Interviewer: A cysteine sits among the hydrophobic and charged side chains of a mostly helical site on our target, a cytoplasmic protein from Brucellaceae. The binder is a nanobody.

The target sequence is: MPFSRDYYFKRFKPAELEQLQAAFMETCQRLGRCPITSPQKDEMALEIIQIYECGISDPQKIADLMIRVESVKPKPYAEQIFEQDLDRSVKNA

The starting nanobody is: QLQLVESGGGLVQAGGSMRLSCAASRNVVLSIVGWHRQAPGKQRELVAKILLLSTEYADSVKGRFTISRDNTKNTVYLQMNSLKVEDTAVYYCAAFDLITGEEYWGQGTQVTVSS

The predicted pose of the binder on its target:
Amino acid sequence: MPFSRDYYFKRFKPAELEQLQAAFMETCQRLGRCPITSPQKDEMALEIIQIYECGISDPQKIADLMIRVESVKPKPYAEQIFEQDLDRSVKNA
Amino acid sequence: QLQLVESGGGLVQAGGSMRLSCAASRNVVLSIVGWHRQAPGKQRELVAKILLLSTEYADSVKGRFTISRDNTKNTVYLQMNSLKVEDTAVYYCAAFDLITGEEYWGQGTQVTVSS
Repeated sequence: MPFSRDYYFKRFKPAELEQLQAAFMETCQRLGRCPITSPQKDEMALEIIQIYECGISDPQKIADLMIRVESVKPKPYAEQIFEQDLDRSVKNA
Repeated sequence: QLQLVESGGGLVQAGGSMRLSCAASRNVVLSIVGWHRQAPGKQRELVAKILLLSTEYADSVKGRFTISRDNTKNTVYLQMNSLKVEDTAVYYCAAFDLITGEEYWGQGTQVTVSS
């Protein structure tokens, strides 16, 4: 888990690390990503830090923004095919 | 509010390179910042966008254009390499604020690619 690394203990106070970790865990839960094994975990941690440093410290609000961020990212081929199929169903209904 | 000022446009030979800059009047870290272009007689199209660490490109510019951000200067760049005549357009910077839902546009900068 990214926020358990020694690098972050030098950069953030314990209370700040608790908020960042909570935001990370909530984001992982909403996206269905494993906080230990997800290939996106380090990118997510860096994005959460950028949101945090803009003055948003509530883990639930940070997770809300992370979901919006993920919604505008290019998706892996398999995810793109699935969403295209769903979108066609909605349009034809 | 937010002001966006594009610069760096001009005339360039095909195969050349150019960098556009979009200077923002305040921090745009929590905004989707995008470059759009409009050629004469065509609809405006998205070229590239950046949000935090994530980037997306139109298929027509992938591998040739790179969007990047310098948050210390509140500036977003578009590095354009291997330019083609069909890249000729007015290039606009736009920002969509994820917090407020507000959208902002610059005035545009002309890019002309000659053969």

How do they meet?

Designer: Every structure and outcome here is computed, with nothing measured. Numbering runs sequentially along each chain, without an antibody scheme. The binder's CDR1 rests against that cysteine, target Cys54, along with Ile51 and Val72. CDR2 covers a stretch that includes target Glu43, Glu47, Val69 and Pro74, while CDR3 meets target Leu65 and Arg68. Each variant is built on, and compared with, the best design so far, the incumbent.

Interviewer: Is p.Leu52Tyr, in CDR2, harmful or helpful?

Designer: Very harmful, the prediction says. Binder Leu52 lies against target Glu47, Gln50 and Val69, and with tyrosine no reliable pose emerges. A rigid ring with a polar tip may fit that space poorly.

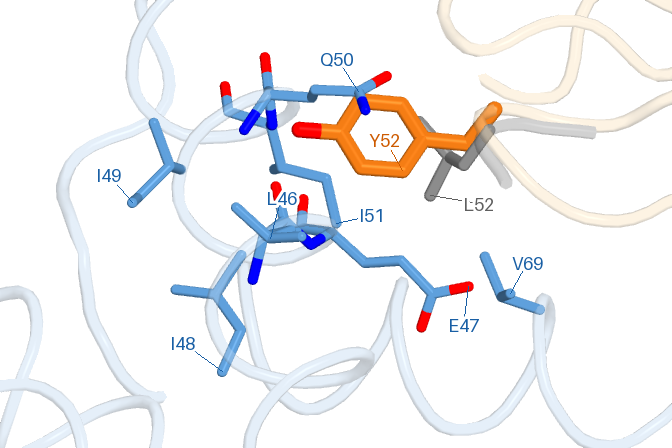
The p.Leu52Tyr edit is overlaid on the incumbent's pose, with the old side chain gray, the new one orange, and target residues including Glu47, Gln50 and Val69 blue. Throughout, dashed lines are the polar contacts of just the one model drawn; some don't hold up in repeat predictions, and the text doesn't count them.

Interviewer: Does the p.Leu51Trp variant retain less affinity than the incumbent?

Designer: Yes, it is predicted to retain less. Binder Leu51, in CDR2, touches target Val69. The tryptophan variant cannot be placed confidently, perhaps because its double ring needs too much room.

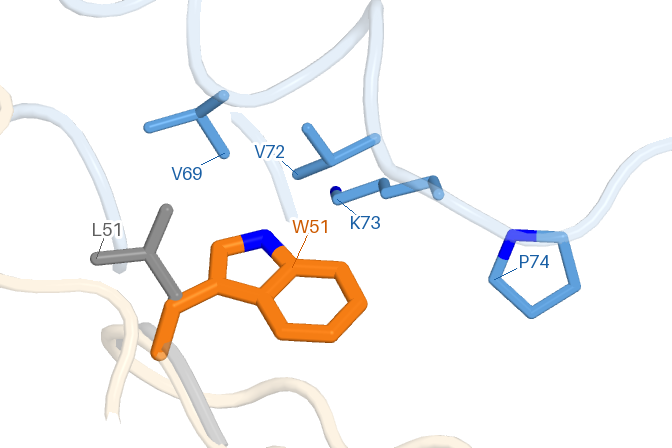
The p.Leu51Trp edit beside target Val69, Val72, Lys73 and Pro74.

Interviewer: Weaker or stronger: the binder with p.Glu56Ile?

Designer: Far weaker, as modelled. Glu56 of CDR2 leans on target Pro74, and isoleucine leaves the pose uncertain. A hydrophobic group might seem suited to proline, so that contact alone doesn't explain the loss.

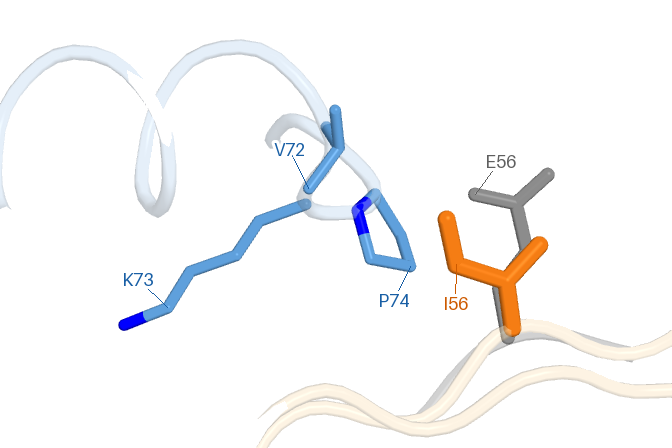
The p.Glu56Ile edit on the incumbent's pose, near target Val72, Lys73 and Pro74.

Interviewer: Does p.Ser54Glu hurt or help?

Designer: It hurts predicted binding. Ser54 of CDR2 sits against target Lys73, while the variant has no dependable placement. Glutamate could pair with lysine, but nearby target Glu43 and Glu47 may repel it.

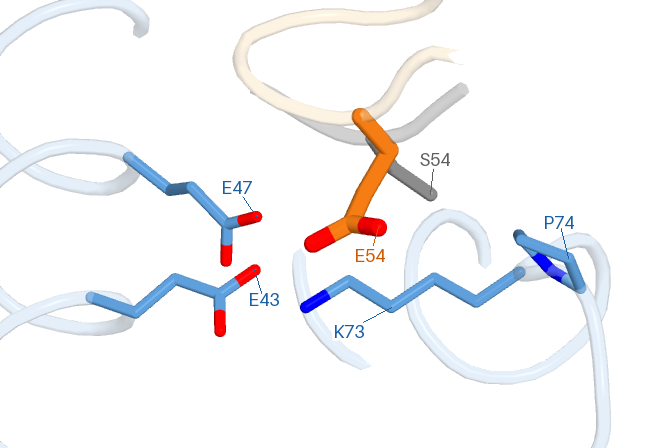
The p.Ser54Glu edit among target Glu43, Glu47, Lys73 and Pro74.

Interviewer: Does p.Leu53Lys cost affinity?

Designer: Yes, computed affinity falls. Leu53 of CDR2 contacts target Glu43, Leu46 and Glu47. Lysine yields no trustworthy pose despite those acids, suggesting that hydrophobic contact matters more here than opposite charge.

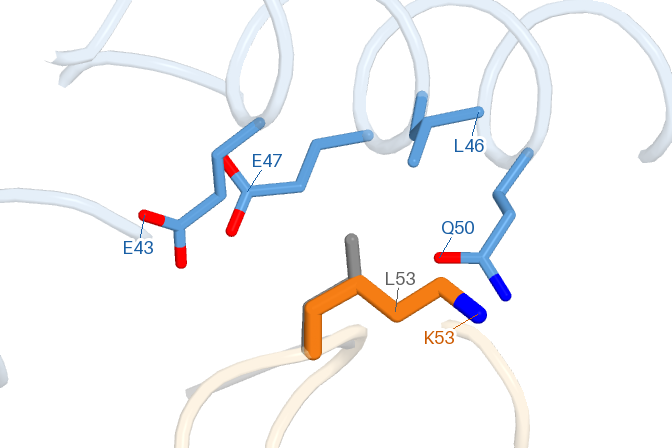
The p.Leu53Lys edit facing target Glu43, Leu46, Glu47 and Gln50.

Interviewer: Weaker or stronger with p.Leu53Trp?

Designer: Much weaker, by prediction. Leucine's fit against target Leu46 and the flanking glutamates gives way to an unresolved pose. Being hydrophobic is apparently insufficient, and shape probably counts too.

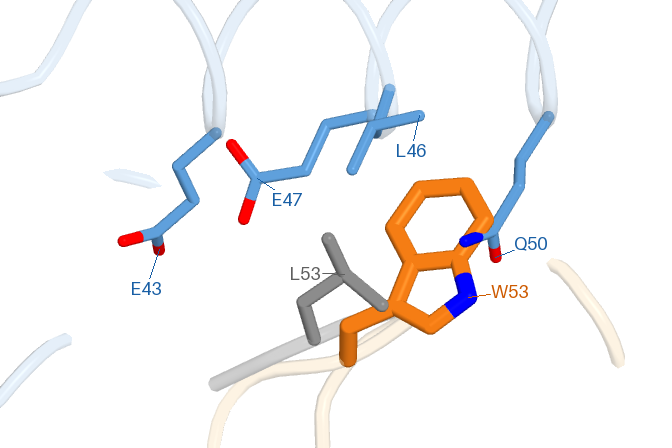
The p.Leu53Trp edit on the incumbent's pose, facing target Glu43, Leu46 and Glu47.

Interviewer: Is p.Leu51Phe harmful or helpful?

Designer: Very harmful, in the model. Leucine touches target Val69, but phenylalanine, like tryptophan, gives no convincing arrangement. Aromatic rings seem unsuitable here, though size alone can't explain why the smaller one fares worse.

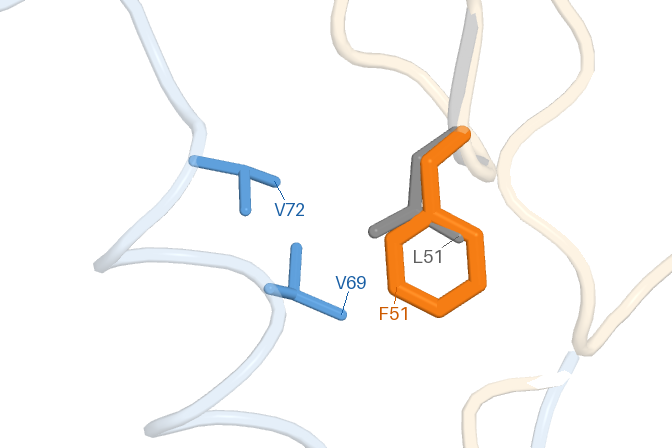
The p.Leu51Phe edit on the incumbent's pose, beside target Val69 and Val72.

Interviewer: Does the p.Asn27Met variant, edited in CDR1, retain less affinity?

Designer: No, its predicted affinity is about the same, so the incumbent stays. Binder Asn27 only grazes target Cys54, whereas methionine settles against it and the pose shifts. The closer contact brings no evident net benefit.

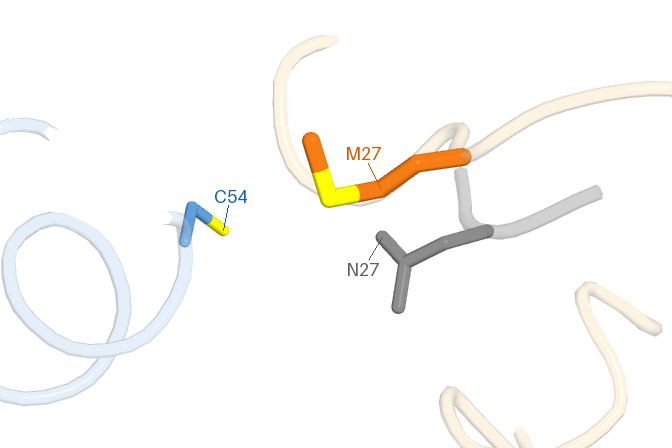
The p.Asn27Met edit next to target Cys54.

Interviewer: Weaker or stronger: the binder with p.Lys49Ile?

Designer: Weaker, as computed. Lys49 of CDR2 just brushes target Val72, yet with isoleucine the placement becomes doubtful. So light a contact doesn't account for the result.

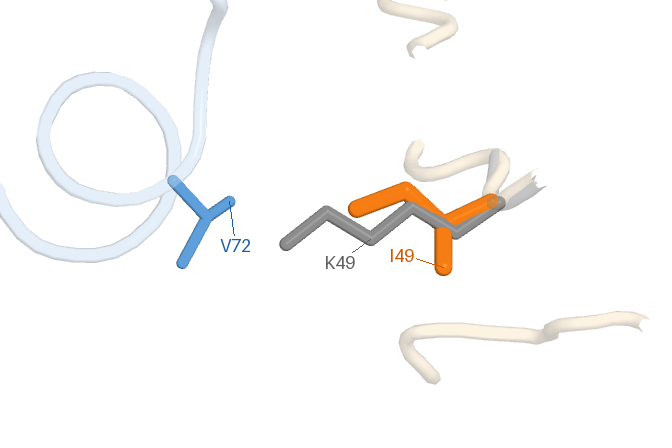
The p.Lys49Ile edit on the incumbent's pose, near target Val72.

Interviewer: Does p.Val29Phe hurt or help?

Designer: It is predicted to hurt. Val29 of CDR1 rests on target Cys54, and the variant finds no secure pose. Compact valine may sit against the helix more easily than a projecting ring.

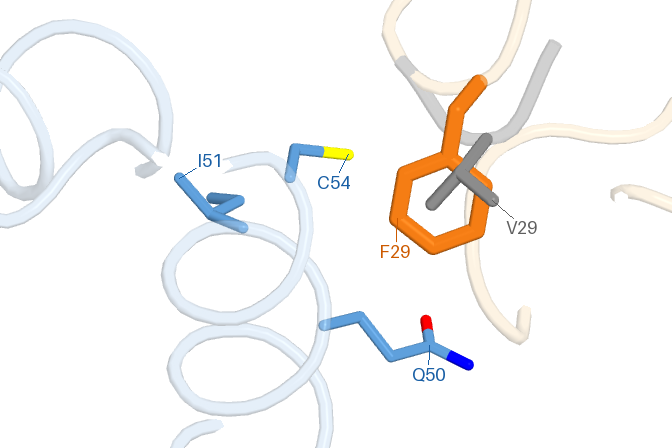
The p.Val29Phe edit near target Gln50, Ile51 and Cys54.

Interviewer: Does p.Leu51Ser leave less affinity?

Designer: Yes, modelled affinity drops. Where leucine presses on target Val69, serine merely skims Val69 and Val72. Binder Leu53 gains contact with target Gln50, but that apparently cannot replace the lost hydrophobic packing.

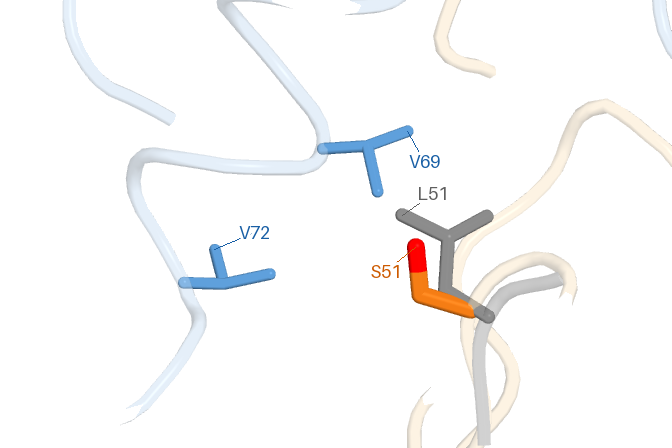
The p.Leu51Ser edit beside target Val69 and Val72.

Interviewer: Weaker or stronger with p.Leu51Val?

Designer: Stronger, by prediction, and this becomes the incumbent. Valine keeps leucine's contact with target Val69, so no new partner explains the gain. Given the serine and aromatic results, I infer that the position suits a compact hydrophobic side chain.

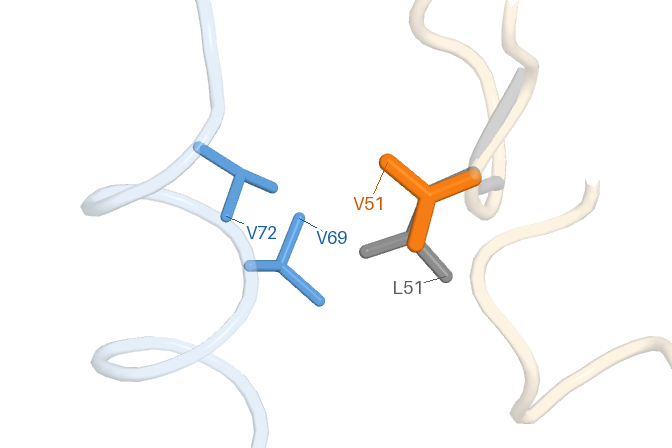
The p.Leu51Val edit beside target Val69 and Val72.

Interviewer: With binder Val51 carried forward, is p.Leu53Lys harmful or helpful?

Designer: Very harmful, the model indicates. Binder Leu53 now lies against target Leu46, Glu47 and Gln50, and lysine touches the same residues. The contacts don't explain the drop, though partly burying a charge without a salt bridge could.

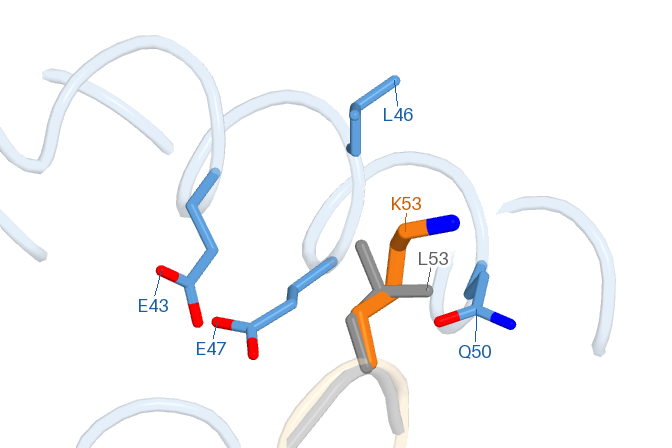
The p.Leu53Lys edit with target Glu43, Leu46, Glu47 and Gln50.

Interviewer: Does the p.Glu56Lys variant retain less affinity?

Designer: Yes, less is expected. Glutamate's contact with target Pro74 goes, and lysine hardly reaches target Val72, although binder Leu98 gains packing against target Arg68. Since isoleucine also loses here, glutamate's shape or charge may matter.

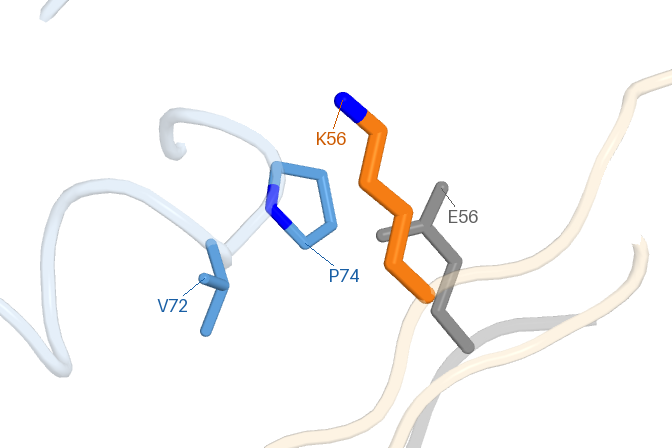
The p.Glu56Lys edit near target Val72 and Pro74.

Interviewer: Weaker or stronger: p.Leu98Asn, in CDR3?

Designer: Far weaker, as predicted. Binder Leu98 makes a backbone hydrogen bond to target Arg68, and asparagine leaves no credible pose. Asparagine has the same backbone atoms, so leucine's side chain may help position the loop.

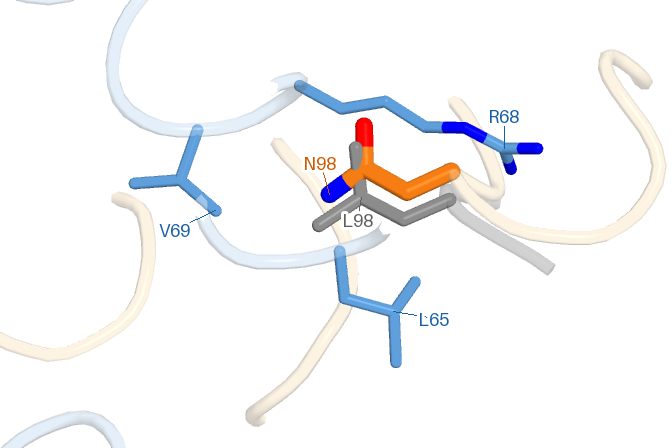
The p.Leu98Asn edit on the incumbent's pose, near target Leu65, Arg68 and Val69.

Interviewer: Is p.Lys49Trp harmful or helpful?

Designer: Very harmful to computed binding. In this incumbent, Lys49 hydrogen-bonds to the backbone of target Val72. Tryptophan keeps such a bond and adds packing against target Val72 and Pro74. The pose shifts, and binder Ser54 gains hydrogen bonds to target Glu43, Glu47 and Lys73. Those additions don't explain a loss, but the shifted binder may fit worse overall.

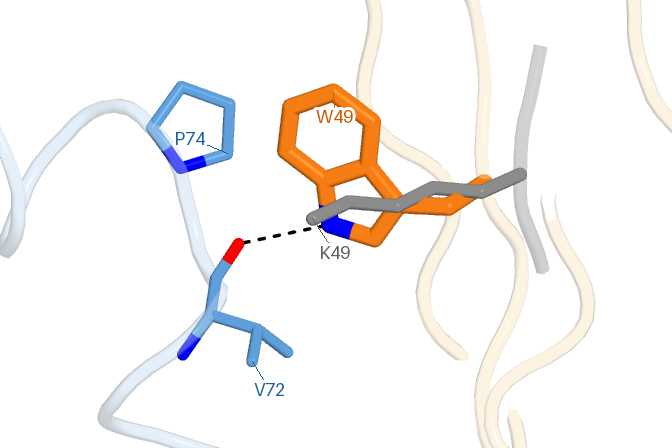
The p.Lys49Trp edit beside target Val72 and Pro74.

Interviewer: Does p.Ile99Trp cost affinity?

Designer: Yes, in the prediction. Ile99 of CDR3 meets target Leu65, and tryptophan reaches target Lys61 as well. Isoleucine may simply fit that leucine better, though the contacts don't settle it.

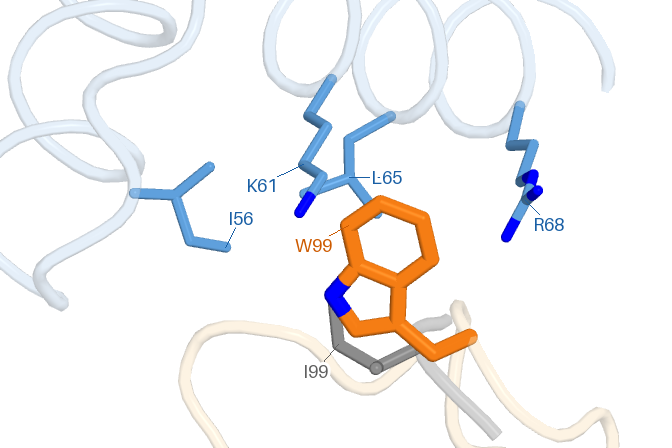
The p.Ile99Trp edit among target Ile56, Lys61, Leu65 and Arg68.

Interviewer: Weaker or stronger with p.Leu52Ala?

Designer: Much weaker, as modelled. Binder Leu52 now spans target Glu47, Gln50, Ile51 and Val69, while the alanine variant has no reliable pose. A methyl group probably underfills the space that tyrosine seems to crowd.

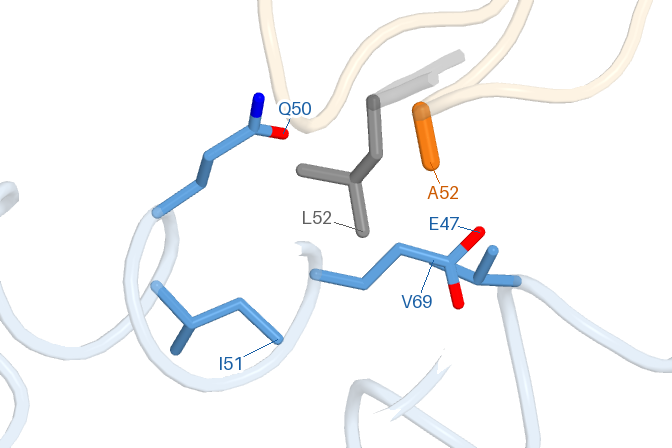
The p.Leu52Ala edit among target Glu47, Gln50, Ile51 and Val69.

Interviewer: Is p.Gly101Asp harmful or helpful?

Designer: Helpful, the prediction says, and it joins the incumbent. Gly101 of CDR3 has no consistent target contact, whereas aspartate forms a salt bridge with target Arg68. The gain plausibly comes from giving that positive charge a partner where there is no side-chain packing to lose.

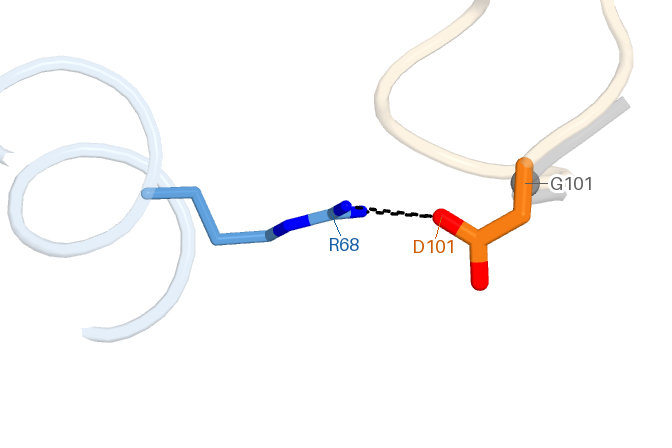
The p.Gly101Asp edit next to target Arg68.

Interviewer: Which design ranks highest overall?

Designer: The one with p.Leu51Val/p.Gly101Asp. Its predicted binding is far better than the starting nanobody's, with moderate confidence in the modelled interface.

Its sequence is: QLQLVESGGGLVQAGGSMRLSCAASRNVVLSIVGWHRQAPGKQRELVAKIVLLSTEYADSVKGRFTISRDNTKNTVYLQMNSLKVEDTAVYYCAAFDLITDEEYWGQGTQVTVSS

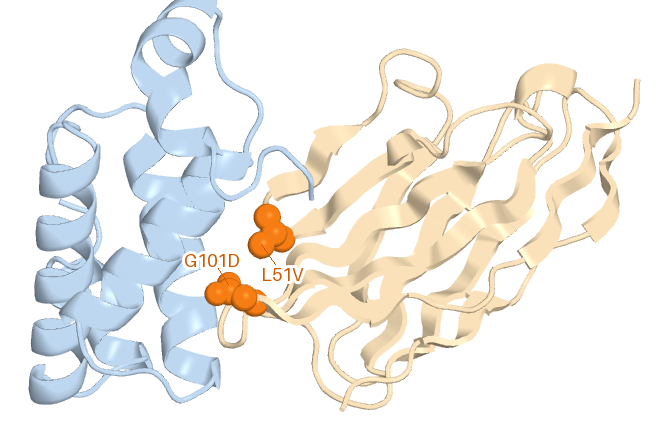
The whole complex, with the target pale blue, the binder pale orange and the p.Leu51Val/p.Gly101Asp side chains as orange spheres.

Interviewer: What does this target want from a binder?

Designer: The predictions favor closely sized aliphatic side chains in CDR2: Val51 against target Val69, Leu52 between target Glu47, Ile51 and Val69, and Leu53 against target Leu46, Glu47 and Gln50. Around them, they favor keeping binder Lys49, small Ser54 by target Lys73, and acidic Glu56 by target Pro74.

In CDR1, they favor compact Val29 on target Cys54. Binder Leu30 and Ile32 also make contact, but no variant tests them. In CDR3, they favor hydrophobic Leu98 and Ile99 by target Arg68 and Leu65, with an acid at binder position 101 to pair with that arginine.

They disfavor aromatic rings at binder positions 29, 49, 51, 52, 53 and 99, very small side chains at 51 and 52, and charges added at 53 or 54 merely because an opposite charge lies nearby.